# Substitutions in an antibody against a Streptomyces TrkA C-terminal domain

How do you grip a surface that mixes charge with grease? On this Streptomyces TrkA C-terminal domain-containing protein, basic R27 and K33 share a site with hydrophobic L19, V20 and I23. A binder has to cover the nonpolar patches while compensating the polar groups it takes away from water. All structures and outcomes here are model predictions, untested by experiment.

Target: MARCAGFDYALVRTVAPDLVTSIPLGRGQVRSKYGVTVVGIERPGEDFTYATAETVVQKGVVIVVTGKTHAVETFAELS

Starting antibody Fv: VH: QVQLKESGPDLVQPSQTLSLTCTVSGFSLKKHGVHWVRQPPGKGLEWVGTLNLAGDTYYNSALKSRLSISRDTSKNQVFLKLSSLETEDTAMYYCTRELLKTISIGAMDYWGQGTSVTVSS VL: DIQMTQTTSSLSASLGDRVTFSCRASQDIDDYLNWYQQKPDGTVKLLIFYADKLESGVPSRFSGSGSGTDYSLTIANLEQEDFATYFCQQDDDIPVTFGSGTKLEIK

Structure prediction before any mutation:
Amino acid sequence: MARCAGFDYALVRTVAPDLVTSIPLGRGQVRSKYGVTVVGIERPGEDFTYATAETVVQKGVVIVVTGKTHAVETFAELS
Amino acid sequence: QVQLKESGPDLVQPSQTLSLTCTVSGFSLKKHGVHWVRQPPGKGLEWVGTLNLAGDTYYNSALKSRLSISRDTSKNQVFLKLSSLETEDTAMYYCTRELLKTISIGAMDYWGQGTSVTVSS
Amino acid sequence: DIQMTQTTSSLSASLGDRVTFSCRASQDIDDYLNWYQQKPDGTVKLLIFYADKLESGVPSRFSGSGSGTDYSLTIANLEQEDFATYFCQQDDDIPVTFGSGTKLEIK
Repeated sequence: MARCAGFDYALVRTVAPDLVTSIPLGRGQVRSKYGVTVVGIERPGEDFTYATAETVVQKGVVIVVTGKTHAVETFAELS
Repeated sequence: QVQLKESGPDLVQPSQTLSLTCTVSGFSLKKHGVHWVRQPPGKGLEWVGTLNLAGDTYYNSALKSRLSISRDTSKNQVFLKLSSLETEDTAMYYCTRELLKTISIGAMDYWGQGTSVTVSS
Repeated sequence: DIQMTQTTSSLSASLGDRVTFSCRASQDIDDYLNWYQQKPDGTVKLLIFYADKLESGVPSRFSGSGSGTDYSLTIANLEQEDFATYFCQQDDDIPVTFGSGTKLEIK
């Protein structure tokens, strides 16, 4: 598999790491710290919704994140 | 086994550019951010800037116009360049590792021993 | 910028004492408060993160407490190695900022 030089980004569905749950996403510094952006949330039985700084993610909820592949992988490995 | 070590010149002149290197071992720069922190003689600690695990930089606004932080992940090195030096830039300079146990940026779980920089004519 | 204030510049105490260090933020920092120990040789060690979480390898005689704008570090059963300078630091917002430090001296 070949890649274009200088671009290595991913868009991934992951269960939200516990450390981002139960607080507004804007209170965290997820982008500054982990280099990823939470773009959306998929709650059970509901349509995808876009994330905002006021969005609160419950434990066990799936989020959609984007960033450089290694950063997204590091973030997804958090428990 | 996690280690950070600062290196560079110990004496520089005003108006010159300070160039420091932080060499890390025991972790990957792609998995942990690195901070630069300085401490002028007899004074408190001042955050200089951060390079996060994705390679993005965040600078103290007081220094931003003179500051550049970069890395070479294959060599396990983080670089600090501070231009237009003044005597007030005299300090011990530390590089530190970002703690990953929180969602905020700025807790520093490992520190280098520091390198002393004197800016004097 | 969030200002961190440690009003006491030095404390004197004896071995076995219990000492408490105080730190105040200029605004609510939502427990994003860390404590560091700096030895006279300049070496720095993280003690407490997120107000009250003990960093790995730090003795249990160290503890953190507080919330909002007011935070404390407590050392129980003071030992010889504990005579050092203690800094608080907020990481709620960039630029991250440090208190001026409180030096613990042997009485």

Antibody residues are marked HC (heavy chain) or LC (light chain) and numbered sequentially along each chain. Unmarked residues belong to the target. Each round starts from the best design so far, the parent.

## Round 1: HC K31→L and LC I94→S

Problem: HC K31, in CDR-H1, grazes T74, and LC I94, in CDR-L3, grazes Q29. Is substituting leucine and serine a gain, a loss or a wash?

Solution: A large predicted loss. The variant has no reliable pose, and such faint original contacts do not explain why.

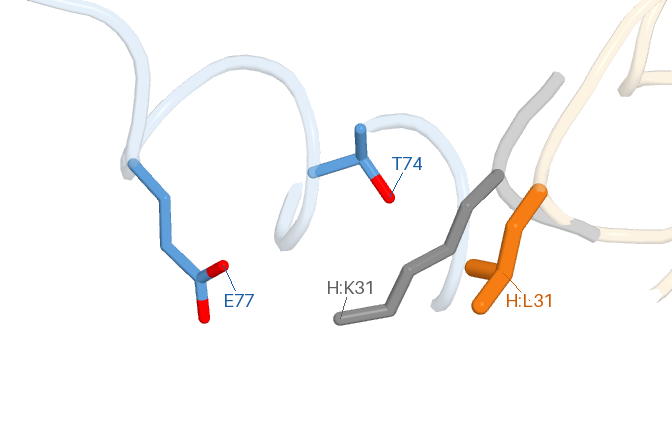
HC K31→L near T74 and E77, with the old side chain gray, the new one orange and target residues blue. Throughout, dashed lines are the polar contacts of just the one model drawn; the discussion ignores those that don't recur across predictions.

## Round 2: HC K101→R and HC S104→D

Problem: In CDR-H3, HC K101 brushes K33, while the HC S104 backbone hydrogen-bonds to it. Do arginine and aspartate make a better binder?

Solution: No, a poorer one is predicted. HC R101 finds no steady partner, and the backbone bonds from HC 99, 102 and 104 to K33 disappear. An acid near a lysine sounds attractive, but the loop's hold on K33 seems to be disturbed.

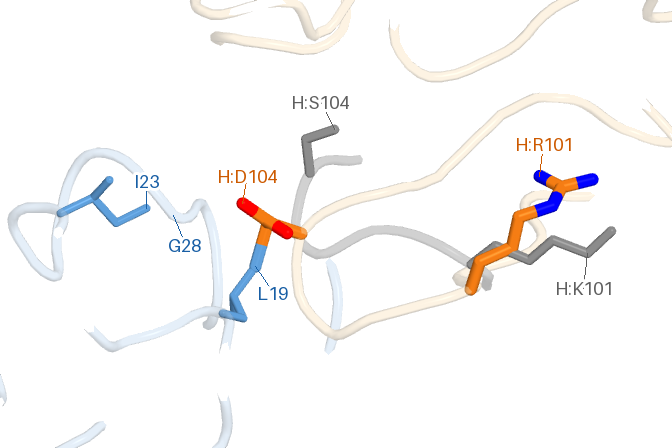
HC S104→D and HC K101→R with L19, I23 and G28, the old binder overlaid on the new pose.

## Round 3: HC K30→N and HC I105→L

Problem: HC K30 rests against H70. HC I105 lies against Q29, S32 and K33, with a backbone bond to Q29. Are asparagine and leucine likely to hurt?

Solution: No, they are predicted to help, and this becomes the parent. HC N30 adds a hydrogen bond to H70, and neighboring HC K31 gains a salt bridge to E77. HC L105 keeps only the S32 and K33 contacts. The short amide may suit the histidine, though the two substitutions cannot be separated.

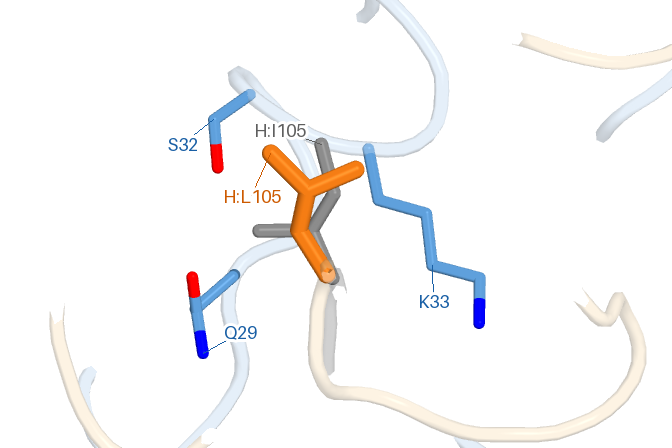
HC I105→L beside Q29, S32 and K33.

## Round 4: HC N30→Q and HC T102→M

Problem: HC N30 hydrogen-bonds to H70. HC T102 bonds to K33 and Y34 through its backbone, and to K33 through its hydroxyl. What do glutamine and methionine do to binding?

Solution: Predicted binding falls sharply. HC Q30 now bonds to H70 through its backbone. HC M102 trades its polar bonds for contact with L19 and L78, and HC L105 leaves S32 and K33. The new hydrophobic contact apparently cannot repay these losses.

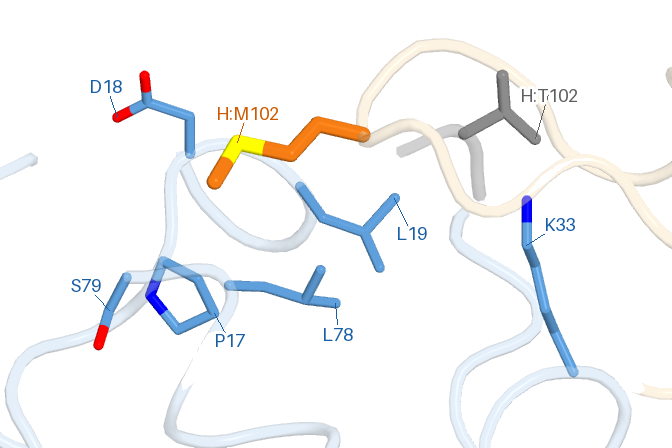
HC T102→M with P17, D18, L19, K33, L78 and S79.

## Round 5: HC D56→Q and LC D91→T

Problem: HC D56, in CDR-H2, skims G35, and the LC D91 backbone bonds to Q29. With glutamine and threonine there, how does the variant compare with the parent?

Solution: It is predicted to bind far worse, with no dependable pose. Removing two acids opposite a basic site may matter, but the contacts do not settle it.

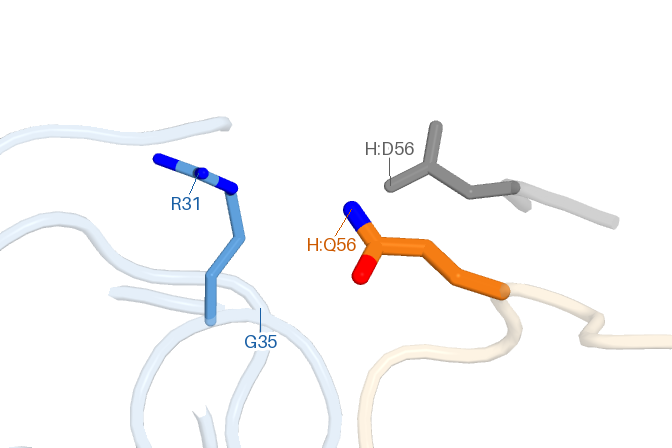
HC D56→Q near R31 and G35.

## Round 6: HC K31→R and HC A54→N

Problem: HC K31 pairs with E77, and the HC A54 backbone bonds to K68. Arginine and asparagine: gain, loss or wash?

Solution: A heavy predicted loss, again without a trustworthy pose. Both side chains grow, so crowding is possible but unproven.

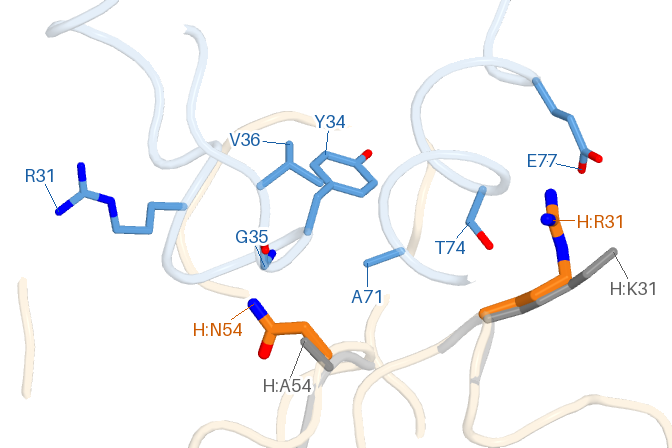
HC A54→N and HC K31→R with R31, Y34, G35, V36, A71, T74 and E77, the variant overlaid on the earlier design's pose.

## Round 7: HC K101→I and LC Y32→G

Problem: The HC K101 backbone bonds to Y34, while LC Y32, in CDR-L1, has no steady target contact. Is the isoleucine and glycine version a better binder?

Solution: No, it is predicted to be poorer. HC I101 only grazes L19 and Y34, and HC I103 slips off I23. LC G32 makes no steady contact either, but losing the ring might loosen the neighboring loops.

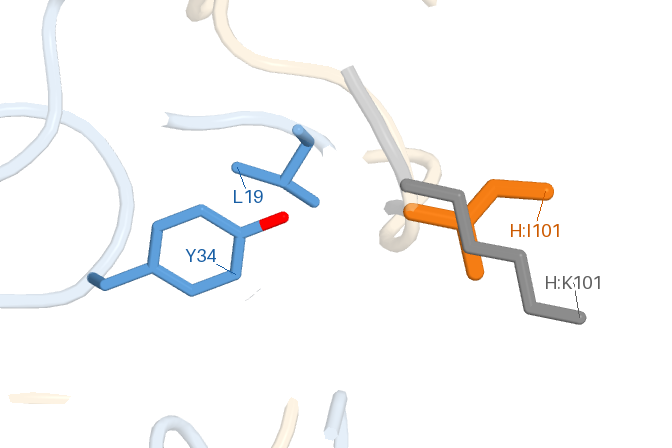
HC K101→I near L19 and Y34.

## Round 8: HC Y58→L and HC T102→W

Problem: HC Y58 leans on S32, and HC T102 bonds to K33 and Y34. Are leucine and tryptophan likely to hurt?

Solution: Yes, severely, in the prediction. No convincing pose emerges. The pair removes a ring from S32 and a hydroxyl from K33, and either could contribute.

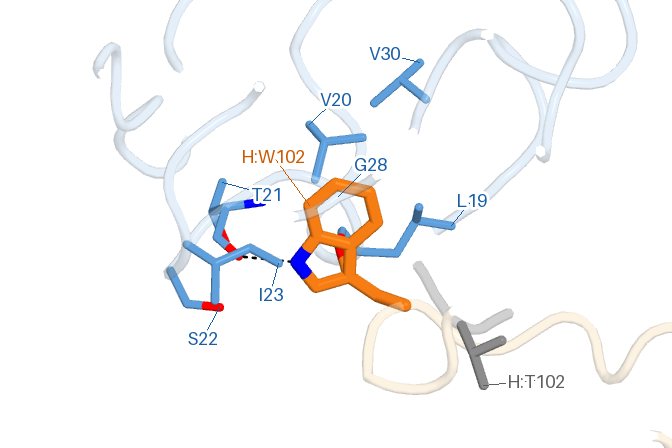
HC T102→W with L19, V20, T21, S22, I23, G28 and V30.

## Round 9: HC L53→Y and HC D56→E

Problem: HC L53 nestles against Y34 and A71, its backbone bonded to H70, and HC D56 skims G35. What is the consequence of tyrosine and glutamate?

Solution: Greatly reduced predicted binding. HC Y53 reaches T74 too, and HC E56 forms a salt bridge with R31. However, the bonds from HC N30 to H70 and HC K101 to Y34 vanish. The larger side chains may win their contacts by displacing others.

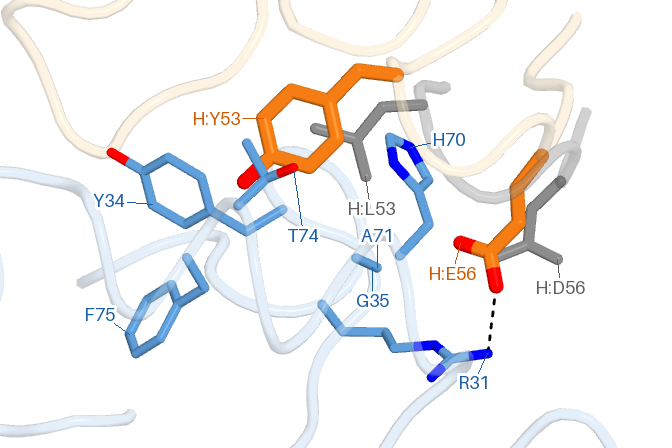
HC L53→Y and HC D56→E with R31, Y34, G35, H70, A71, T74 and F75.

## Round 10: HC T102→V and HC L105→V

Problem: HC T102 bonds to K33 and Y34, and HC L105 covers S32 and K33. How does a valine at each compare with the parent?

Solution: It is predicted to bind worse. Both valines touch I23 and make backbone bonds to K33, but the HC 101 and 102 bonds to Y34 go, as does the E77 salt bridge. Valine mimics threonine's shape without its hydroxyl, which may help explain the shifted loop.

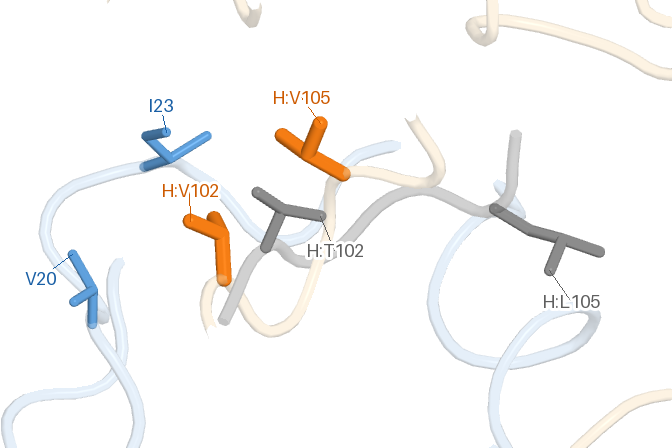
HC T102→V and HC L105→V with V20 and I23, the old binder overlaid on the new pose.

## Round 11: HC L99→E and HC A107→T

Problem: In CDR-H3, HC L99 bonds to K33 through its backbone, and HC A107 has no steady target contact. Glutamate and threonine: gain, loss or wash?

Solution: A predicted gain, giving a new parent. HC E99 keeps the backbone bond and adds a salt bridge to K33, which already pairs with HC E98. HC L105 bonds to Q29, and HC L100 replaces HC K101 in bonding to Y34. Charge pairing is the likely reason, although HC T107, still without a steady contact, could help indirectly.

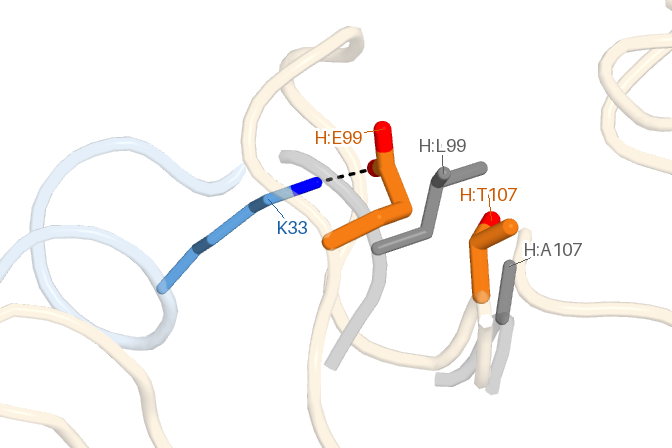
HC L99→E and HC A107→T with K33.

## Round 12: HC T102→W and LC D92→Q

Problem: HC T102 still bonds to K33 and Y34, and LC D92 forms a salt bridge with R27. Do tryptophan and glutamine make a better binder?

Solution: No, the prediction is poorer. HC W102 retains the backbone bonds but lacks the hydroxyl, and LC Q92 exchanges the salt bridge for a backbone bond to Q29. Two basic residues each lose a partner, a plausible cost.

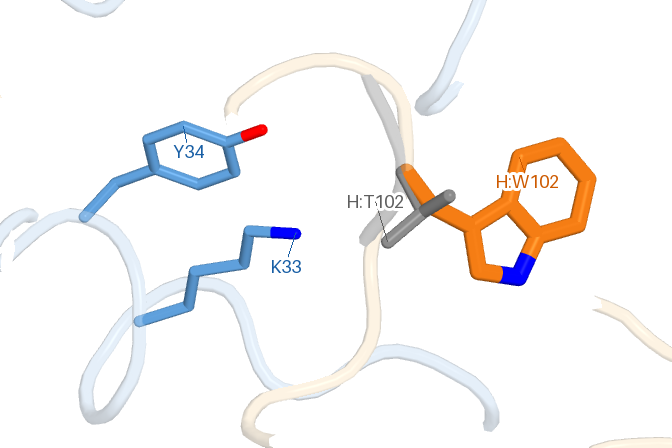
HC T102→W beside K33 and Y34.

## Round 13: HC K101→R and LC Y32→R

Problem: HC K101 lightly touches L19, K33 and Y34, and LC Y32 brushes R27. Is arginine at both likely to hurt?

Solution: No, it is predicted to help, and the pair is carried forward. HC R101 keeps the same faint contacts. LC R32 lies against R27 and hydrogen-bonds to its backbone. Arginines can pack together despite their like charges, and LC D30 and LC D92 probably offset the repulsion. The contacts point to LC R32, without isolating it.

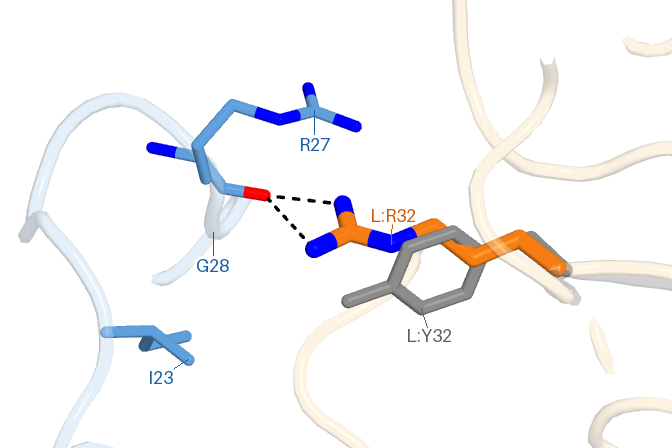
LC Y32→R with I23, R27 and G28.

## Round 14: HC K31→E and LC D92→E

Problem: HC K31 forms a salt bridge with E77, and LC D92 with R27. What does glutamate at both do to binding?

Solution: Predicted binding is essentially unaltered, so the parent stays. LC E92 preserves its bridge, while HC E31 merely grazes T74. The E77 bridge seems dispensable, unless the two effects cancel.

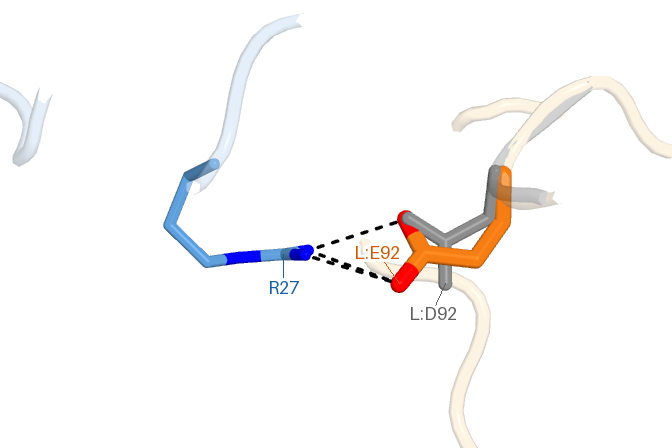
LC D92→E beside R27.

## Round 15: HC S104→F and HC L105→I

Problem: The HC S104 backbone bonds to K33. HC L105 covers S32 and K33 and bonds to Q29. How do phenylalanine and isoleucine compare with the parent?

Solution: The variant is predicted to bind worse. Both keep those contacts, and HC F104 adds I23 and G28, but LC R32 loses its hold on R27. The bulky ring may be pushing it aside.

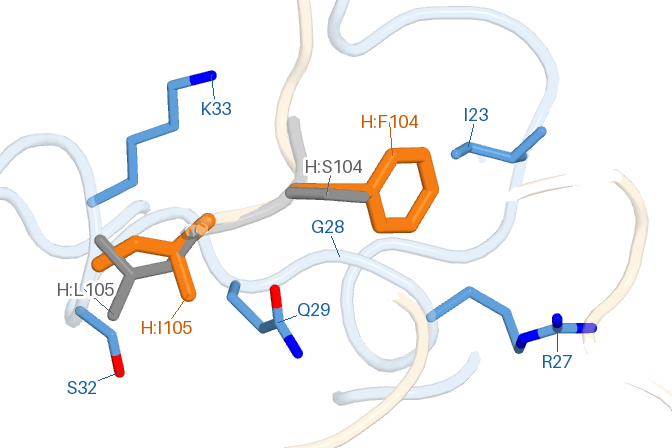
HC L105→I and HC S104→F with I23, R27, G28, Q29, S32 and K33.

## The resulting design

The best design comes from round 13 and is predicted to bind far better than the start. It carries HC K30→N, HC L99→E, HC K101→R, HC I105→L, HC A107→T and LC Y32→R.

Final sequence: VH: QVQLKESGPDLVQPSQTLSLTCTVSGFSLNKHGVHWVRQPPGKGLEWVGTLNLAGDTYYNSALKSRLSISRDTSKNQVFLKLSSLETEDTAMYYCTREELRTISLGTMDYWGQGTSVTVSS VL: DIQMTQTTSSLSASLGDRVTFSCRASQDIDDRLNWYQQKPDGTVKLLIFYADKLESGVPSRFSGSGSGTDYSLTIANLEQEDFATYFCQQDDDIPVTFGSGTKLEIK

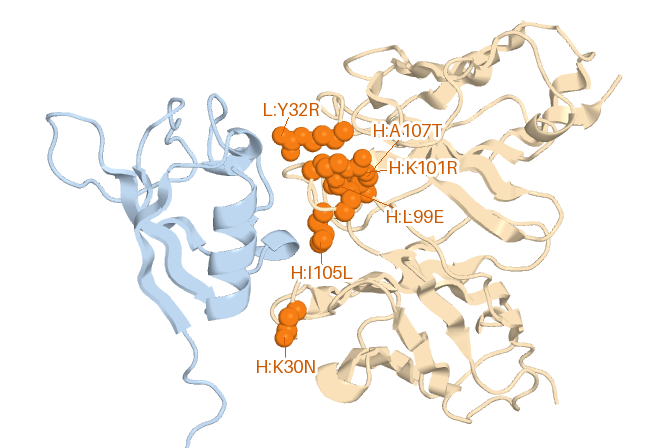
The final complex, with the target pale blue, the binder pale orange and the substituted side chains as orange spheres.

## What this target wants

The predictions favor a polar cradle for K33: acids at HC 98 and 99, threonine at HC 102, small serine at HC 104, and several backbone bonds. Beside it, hydrophobic HC I103 covers L19, V20, I23 and G28, while HC L105 covers S32 and K33.

At R27, they favor acids at LC 30 and 92 (aspartate or glutamate at the latter), with arginine at LC 32. Elsewhere they favor a short amide at HC 30 for H70, leucine at HC 53 against Y34, and keeping HC A54, HC D56 and HC Y58.

Avoid trading established polar bonds for bulk or extra hydrophobic contact. Every variant replacing HC T102, HC S104 or HC D56 is predicted to bind worse, though each carries a second substitution, so these preferences remain inferences.